Researcher: A binder for this site has to cover exposed hydrophobic side chains while accommodating the charged groups among them, which are costly to take out of water. The target is a Sel1 repeat family protein from Nitrospinaceae, possibly a single domain of it.

The target sequence is: MKETPTFEKAIEEAQSESPDIVKMLILLNQSVAEGDPRAAYTLGSWYLQGQNVDKDVEKAIPLLNQAAEDGVLEALFDLAVCYEQGVGMDQNPRLAFEHYLRAALGGDPEAVHEVGRCYFYGVGVPEDKALAEIWLEHTEGDDMEEGPGDGKEG

The starting minibinder, 63 residues long, is: MTEEEREEAKRRFGELLEEAKELGIPGLTPAVIDIMFEFKDSPIMQLLAIAFLERAIKEKKKK

Modeller: All structures and binding effects here are computed from modelled interfaces, not measured. Each design is compared with the template, meaning the best design so far.

Researcher: Binder Ile35, in helix 2, lies against target Glu98, Leu101 and Arg102. Does I35K make the binder stick better?

Modeller: No, it makes predicted binding far worse. No reliable bound arrangement emerges, so there are no new contacts to read. Lysine might seem a partner for Glu98, but it probably gives up a close nonpolar fit against Leu101 while bringing positive charge near Arg102.

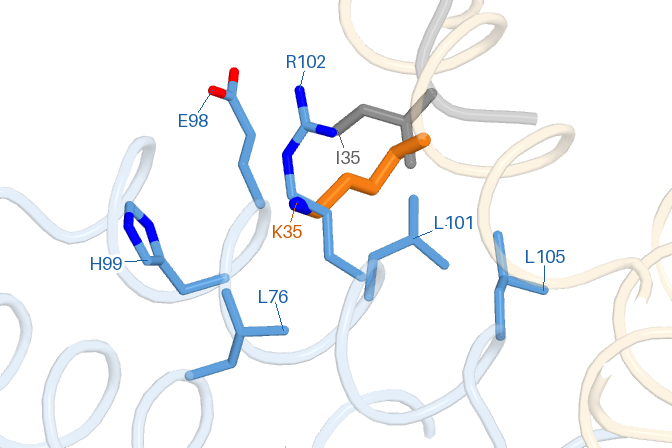
I35K is laid onto the earlier pose near target Glu98, Leu101 and Arg102, with the old side chain gray, the new one orange and target residues blue. Dashes in these pictures mark polar contacts in a single prediction; the text goes by what most predictions agree on, which may be fewer bonds.

Researcher: Binder Ala56, in helix 3, just grazes target Leu131. True or false: A56I changes binding very little.

Modeller: False; predicted binding deteriorates. Despite its greater size, Ile56 keeps no consistent contact with the target. A branched side chain may fit poorly in the space that alanine's methyl group occupies.

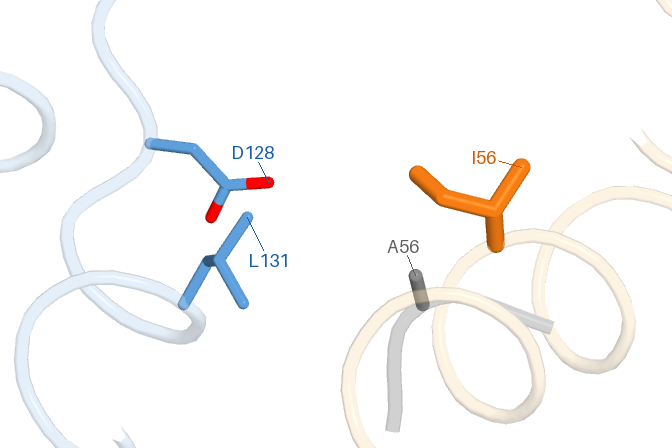
A56I is shown with target Asp128 and Leu131.

Researcher: Gly27, in a binder loop, makes a backbone hydrogen bond to target Tyr119. Sort G27I into one of three bins: stronger binder, weaker binder or no change.

Modeller: A much weaker binder, by prediction, and one that cannot be placed on the target with confidence. A bulky nonpolar group may suit these surroundings badly, or disturb the loop shape that presents the backbone to Tyr119.

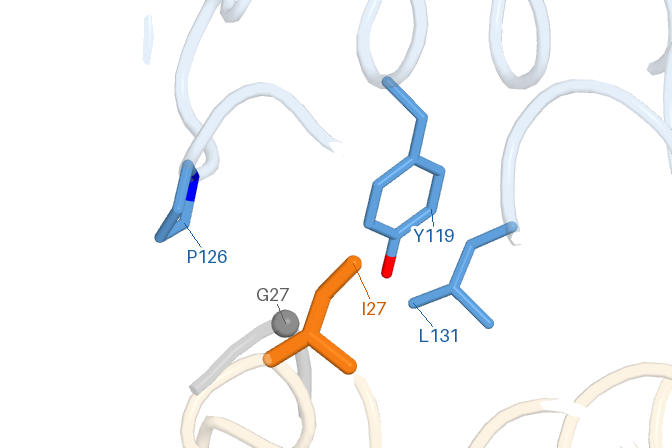
G27I is laid onto the earlier pose beside target Tyr119, Pro126 and Leu131.

Researcher: Binder Phe39, in helix 2, rests on target Arg102, Leu105 and Gly106. Does F39L bring about stronger binding than the template's?

Modeller: No, modelled binding weakens sharply, and no convincing complex forms. Leucine is still hydrophobic, so the likely loss is shape and reach: a broad, flat ring can cover surface that a smaller, forked side chain cannot.

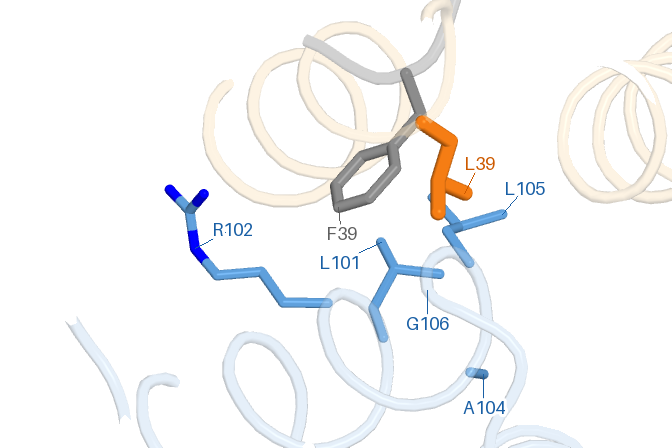
F39L is laid onto the earlier pose near target Arg102, Leu105 and Gly106.

Researcher: Met45, in a binder loop, contacts target Leu105. Assess whether M45F damages binding.

Modeller: It doesn't; predicted binding is stable. Phe45 has no persistent target contact, which suggests that the methionine's contact with Leu105 contributes little. With nothing gained, the template keeps Met45.

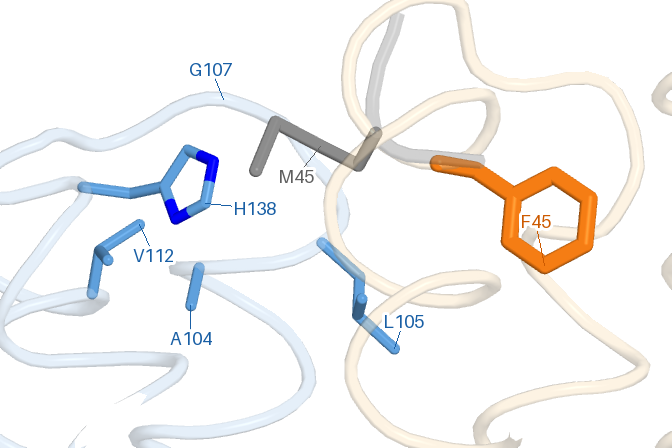
M45F is shown with target Leu105, Val112 and His138.

Researcher: Binder Ala49, in helix 3, has no lasting contact with the target. Categorise A49L: affinity-enhancing, affinity-reducing or affinity-neutral.

Modeller: Affinity-enhancing, in the prediction. Leu49 reaches target Leu105 and Trp135. It probably fills space that alanine leaves empty, shielding nonpolar surface from water with a residue well suited to a helix. A49L is carried forward into the template.

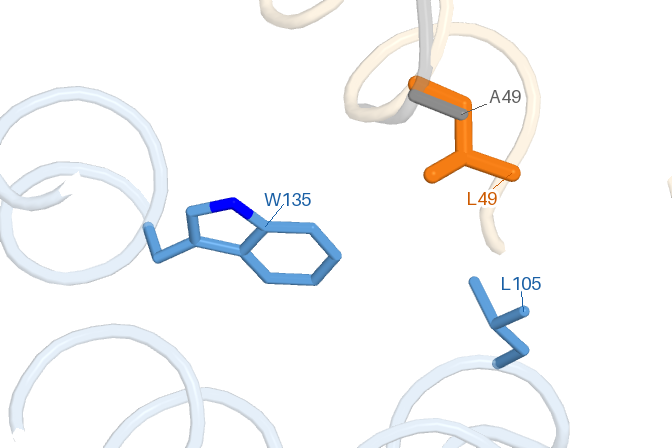
A49L is shown with target Leu105 and Trp135.

Researcher: Back at binder Gly27, the contact is the backbone hydrogen bond to target Tyr119. Does G27Q make this template stick better?

Modeller: Yes, it improves predicted binding. Gln27 keeps the backbone bond, lies against target Tyr119, Asp128 and Leu131, and adds a hydrogen bond to Asp128. Its unbranched stem seems to supply packing while its amide gives the carboxylate a partner, which isoleucine cannot do. The template now carries both A49L and G27Q.

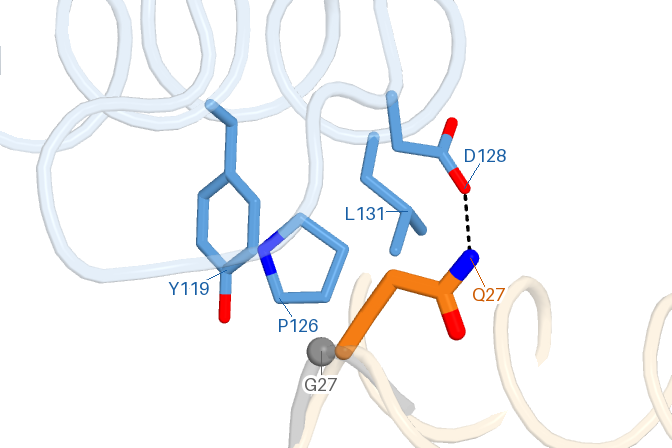
G27Q is shown with target Tyr119, Pro126, Asp128 and Leu131.

Researcher: Ile44, in a binder loop, brushes target Gly106 and Gly107. True or false: I44M changes binding very little.

Modeller: True, as modelled. Met44 skims the same glycines and target Leu105. Exchanging one lightly engaged nonpolar side chain for another probably buries little extra surface, and Ile44 stays.

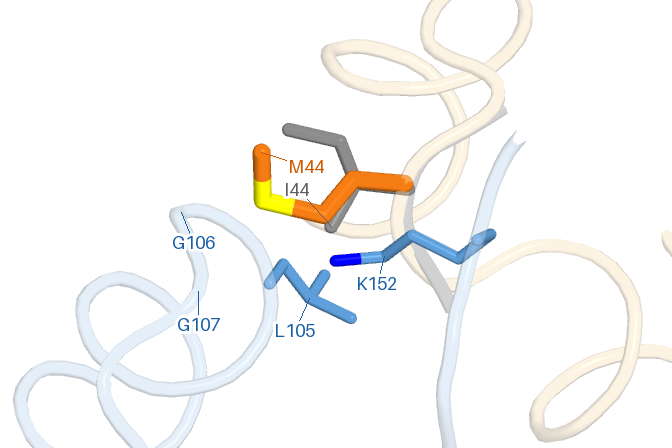
I44M is shown with target Leu105, Gly106 and Gly107.

Researcher: Thr29, also in a binder loop, makes no sustained target contact. Which bin does T29S belong in: stronger, weaker or no change?

Modeller: No appreciable change is predicted. Ser29 likewise finds no regular partner on the target. The replacement keeps the hydroxyl and drops a methyl group that the interface apparently does not use. The template retains Thr29.

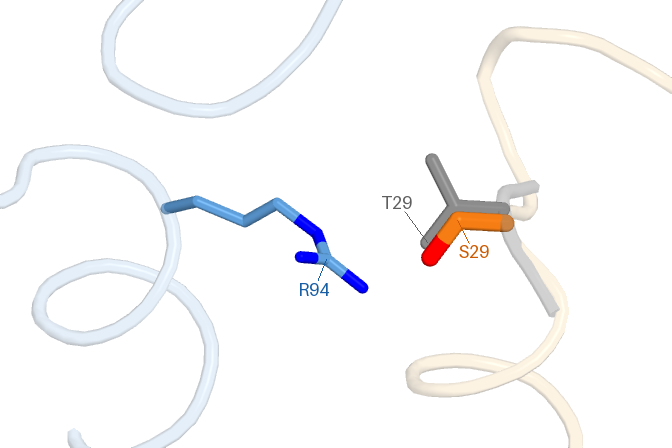
T29S is shown with target Arg94.

Researcher: Binder Ala51, in helix 3, only just reaches target Ile134. Does A51K bring about stronger binding?

Modeller: No; computed binding roughly matches the template's. Lys51 does settle against Ile134, presumably through its hydrocarbon stem, but the cost of restraining a flexible side chain may cancel the benefit. An added contact need not be a gain, and Ala51 stays.

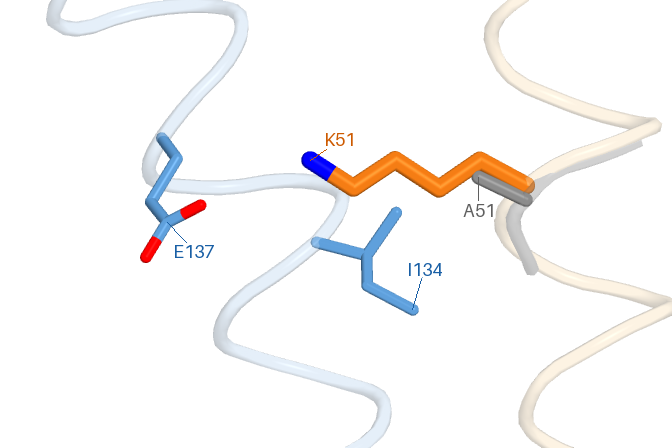
A51K is shown with target Ile134 and Glu137.

Researcher: Binder Gln27 touches target Tyr119, Asp128 and Leu131, with hydrogen bonds to the tyrosine and the aspartate. Assess whether Q27F damages binding.

Modeller: It does; predicted binding suffers badly, and the binder's placement becomes uncertain. Phenylalanine cannot replace the amide's hydrogen bond, and its rigid ring may crowd Asp128. As with isoleucine, nonpolar bulk looks poorly matched to this spot.

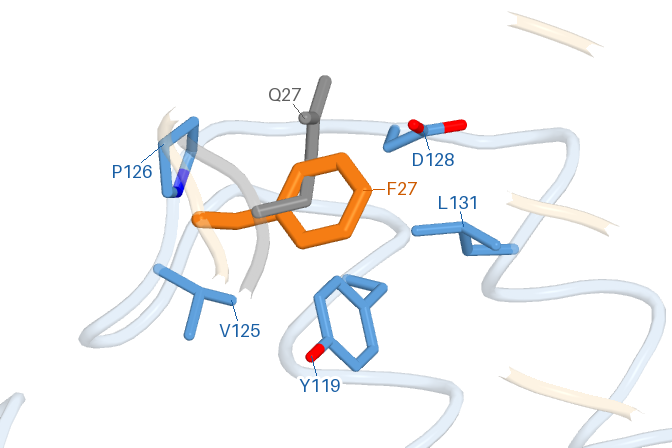
Q27F is shown with target Tyr119, Pro126, Asp128 and Leu131.

Researcher: Binder Glu38, in helix 2, forms a salt bridge with target Arg102. Is E38M affinity-enhancing, affinity-reducing or affinity-neutral?

Modeller: Strongly affinity-reducing, by prediction. Met38 has no stable hold on the target. Elsewhere, binder Gln27, Phe39 and Phe52 gain contacts with target Pro126, Gly106 and Ile134 respectively, while Gln27 stops packing against target Asp128. The likeliest cause is that Arg102 loses its charged partner, and the scattered gains do not compensate.

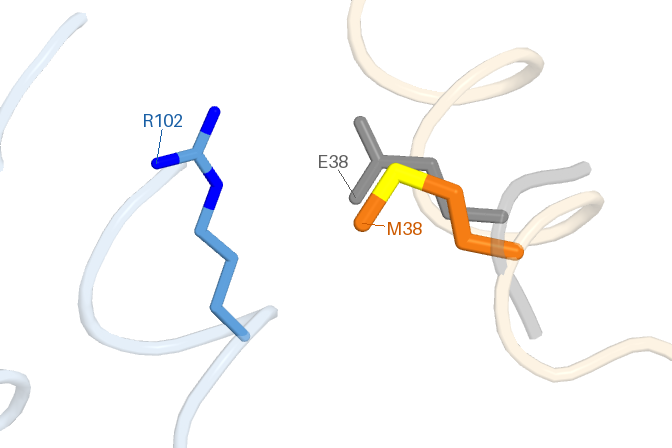
E38M is shown with target Arg102.

Researcher: In the present template, binder Ala56 in helix 3 sits against target Leu131. Does A56V make the binder stick better?

Modeller: No, binding is expected to be far worse, with no dependable bound arrangement. Valine and isoleucine both branch next to the backbone, so both may crowd this contact, and both favor a helix less than alanine does. They enter different templates, so the sizes of their losses are not directly comparable.

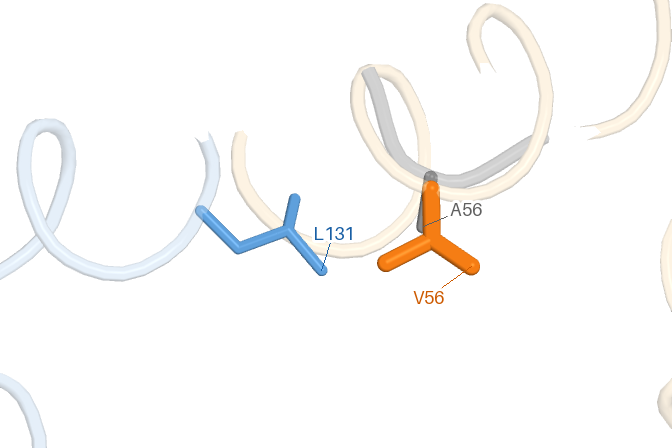
A56V is laid onto the earlier pose beside target Leu131.

Researcher: The binder's loop residue Ile44 still has only a glancing contact with target Gly106 and Gly107. True or false: I44E changes binding very little.

Modeller: False; predicted binding deteriorates greatly. Glu44 forms a salt bridge with target Arg102, but the binder sits in a different pose. Since methionine is tolerated here, the charge may be what draws the binder out of its better fit. A new salt bridge has to be judged along with the rest of the interface.

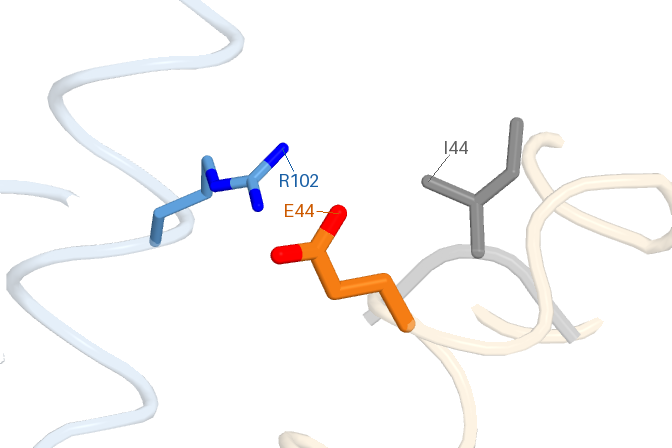
I44E is shown with target Arg102, with the old binder laid onto the new pose.

Researcher: Binder Gln27 has its backbone bond to target Tyr119, its hydrogen bond to Asp128, and packing against both and Leu131. Sort Q27M: stronger binder, weaker binder or no change.

Modeller: A far weaker binder, as computed. Met27 keeps the backbone bond and lies against target Pro126, Asp128 and Leu131, but loses the hydrogen bond to Asp128 and the packing against Tyr119. Methionine resembles glutamine in size and flexibility, so this points to the amide as the useful feature. Covering a carboxylate without offering it a partner is probably costly.

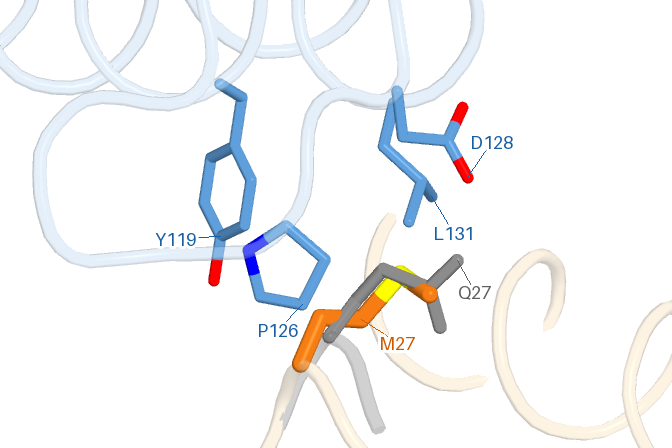
Q27M is shown with target Tyr119, Pro126, Asp128 and Leu131.

Researcher: Binder Leu48, in helix 3, nestles against target Trp135 and His138. Does L48Q bring about stronger binding?

Modeller: No, predicted binding weakens severely. Gln48 still touches His138 and hydrogen-bonds to the backbone of target Ile134 and Trp135, but no longer packs against the tryptophan. Binder Ile44, Met45 and Phe52 gain contacts with target Gly107, Trp135 and Ile134 respectively, while binder Gln27 loses its hydrogen bond to target Asp128. The new polar bonds probably repay neither that loss nor the missing hydrophobic fit, so Leu48 stays.

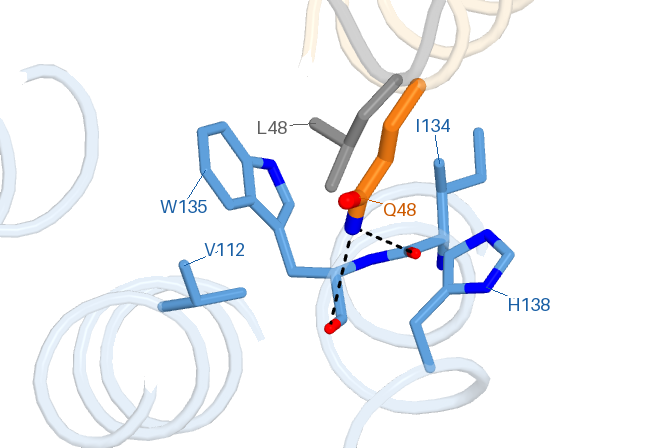
L48Q is shown with target Val112, Ile134, Trp135 and His138.

Researcher: Which design comes out best overall?

Modeller: The one carrying A49L and G27Q. It is predicted to bind far better than the starting design, and its interface is modelled with confidence.

Its sequence is: MTEEEREEAKRRFGELLEEAKELGIPQLTPAVIDIMFEFKDSPIMQLLLIAFLERAIKEKKKK

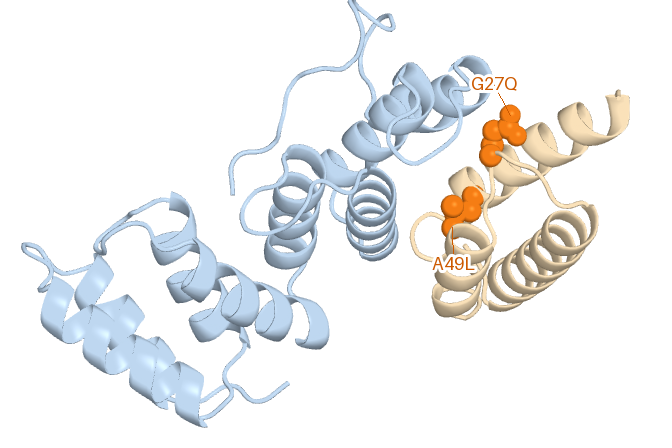
The whole final complex is shown with the target pale blue, the binder pale orange and the side chains changed by G27Q and A49L as orange spheres.

Researcher: What does this target want from a binder?

Modeller: The predictions favor a closely fitted hydrophobic core. On binder helix 2, that means Ile35 against target Leu101 and its neighbours, and the aromatic Phe39 on target Leu105. On helix 3, it means leucines at 48 and 49 against target Trp135. Binder Val32, Phe52 and Arg55 also line the interface, though no replacement tests them.

Around that core, they favor specific polar partners: an amide at binder position 27 for target Asp128, with the backbone bond to target Tyr119 preserved, and a carboxylate at binder position 38 for target Arg102. Binder position 56 does best as a small alanine beside target Leu131.

In the binder, they disfavor nonpolar bulk at 27, valine or isoleucine at 56, lysine at 35, methionine at 38, leucine at 39, glutamate at 44 and glutamine at 48. T29S, I44M, M45F and A51K are tolerated but bring no predicted gain. Extra side-chain length appears to pay where it fills a nonpolar gap or reaches a matching polar group without displacing the binder.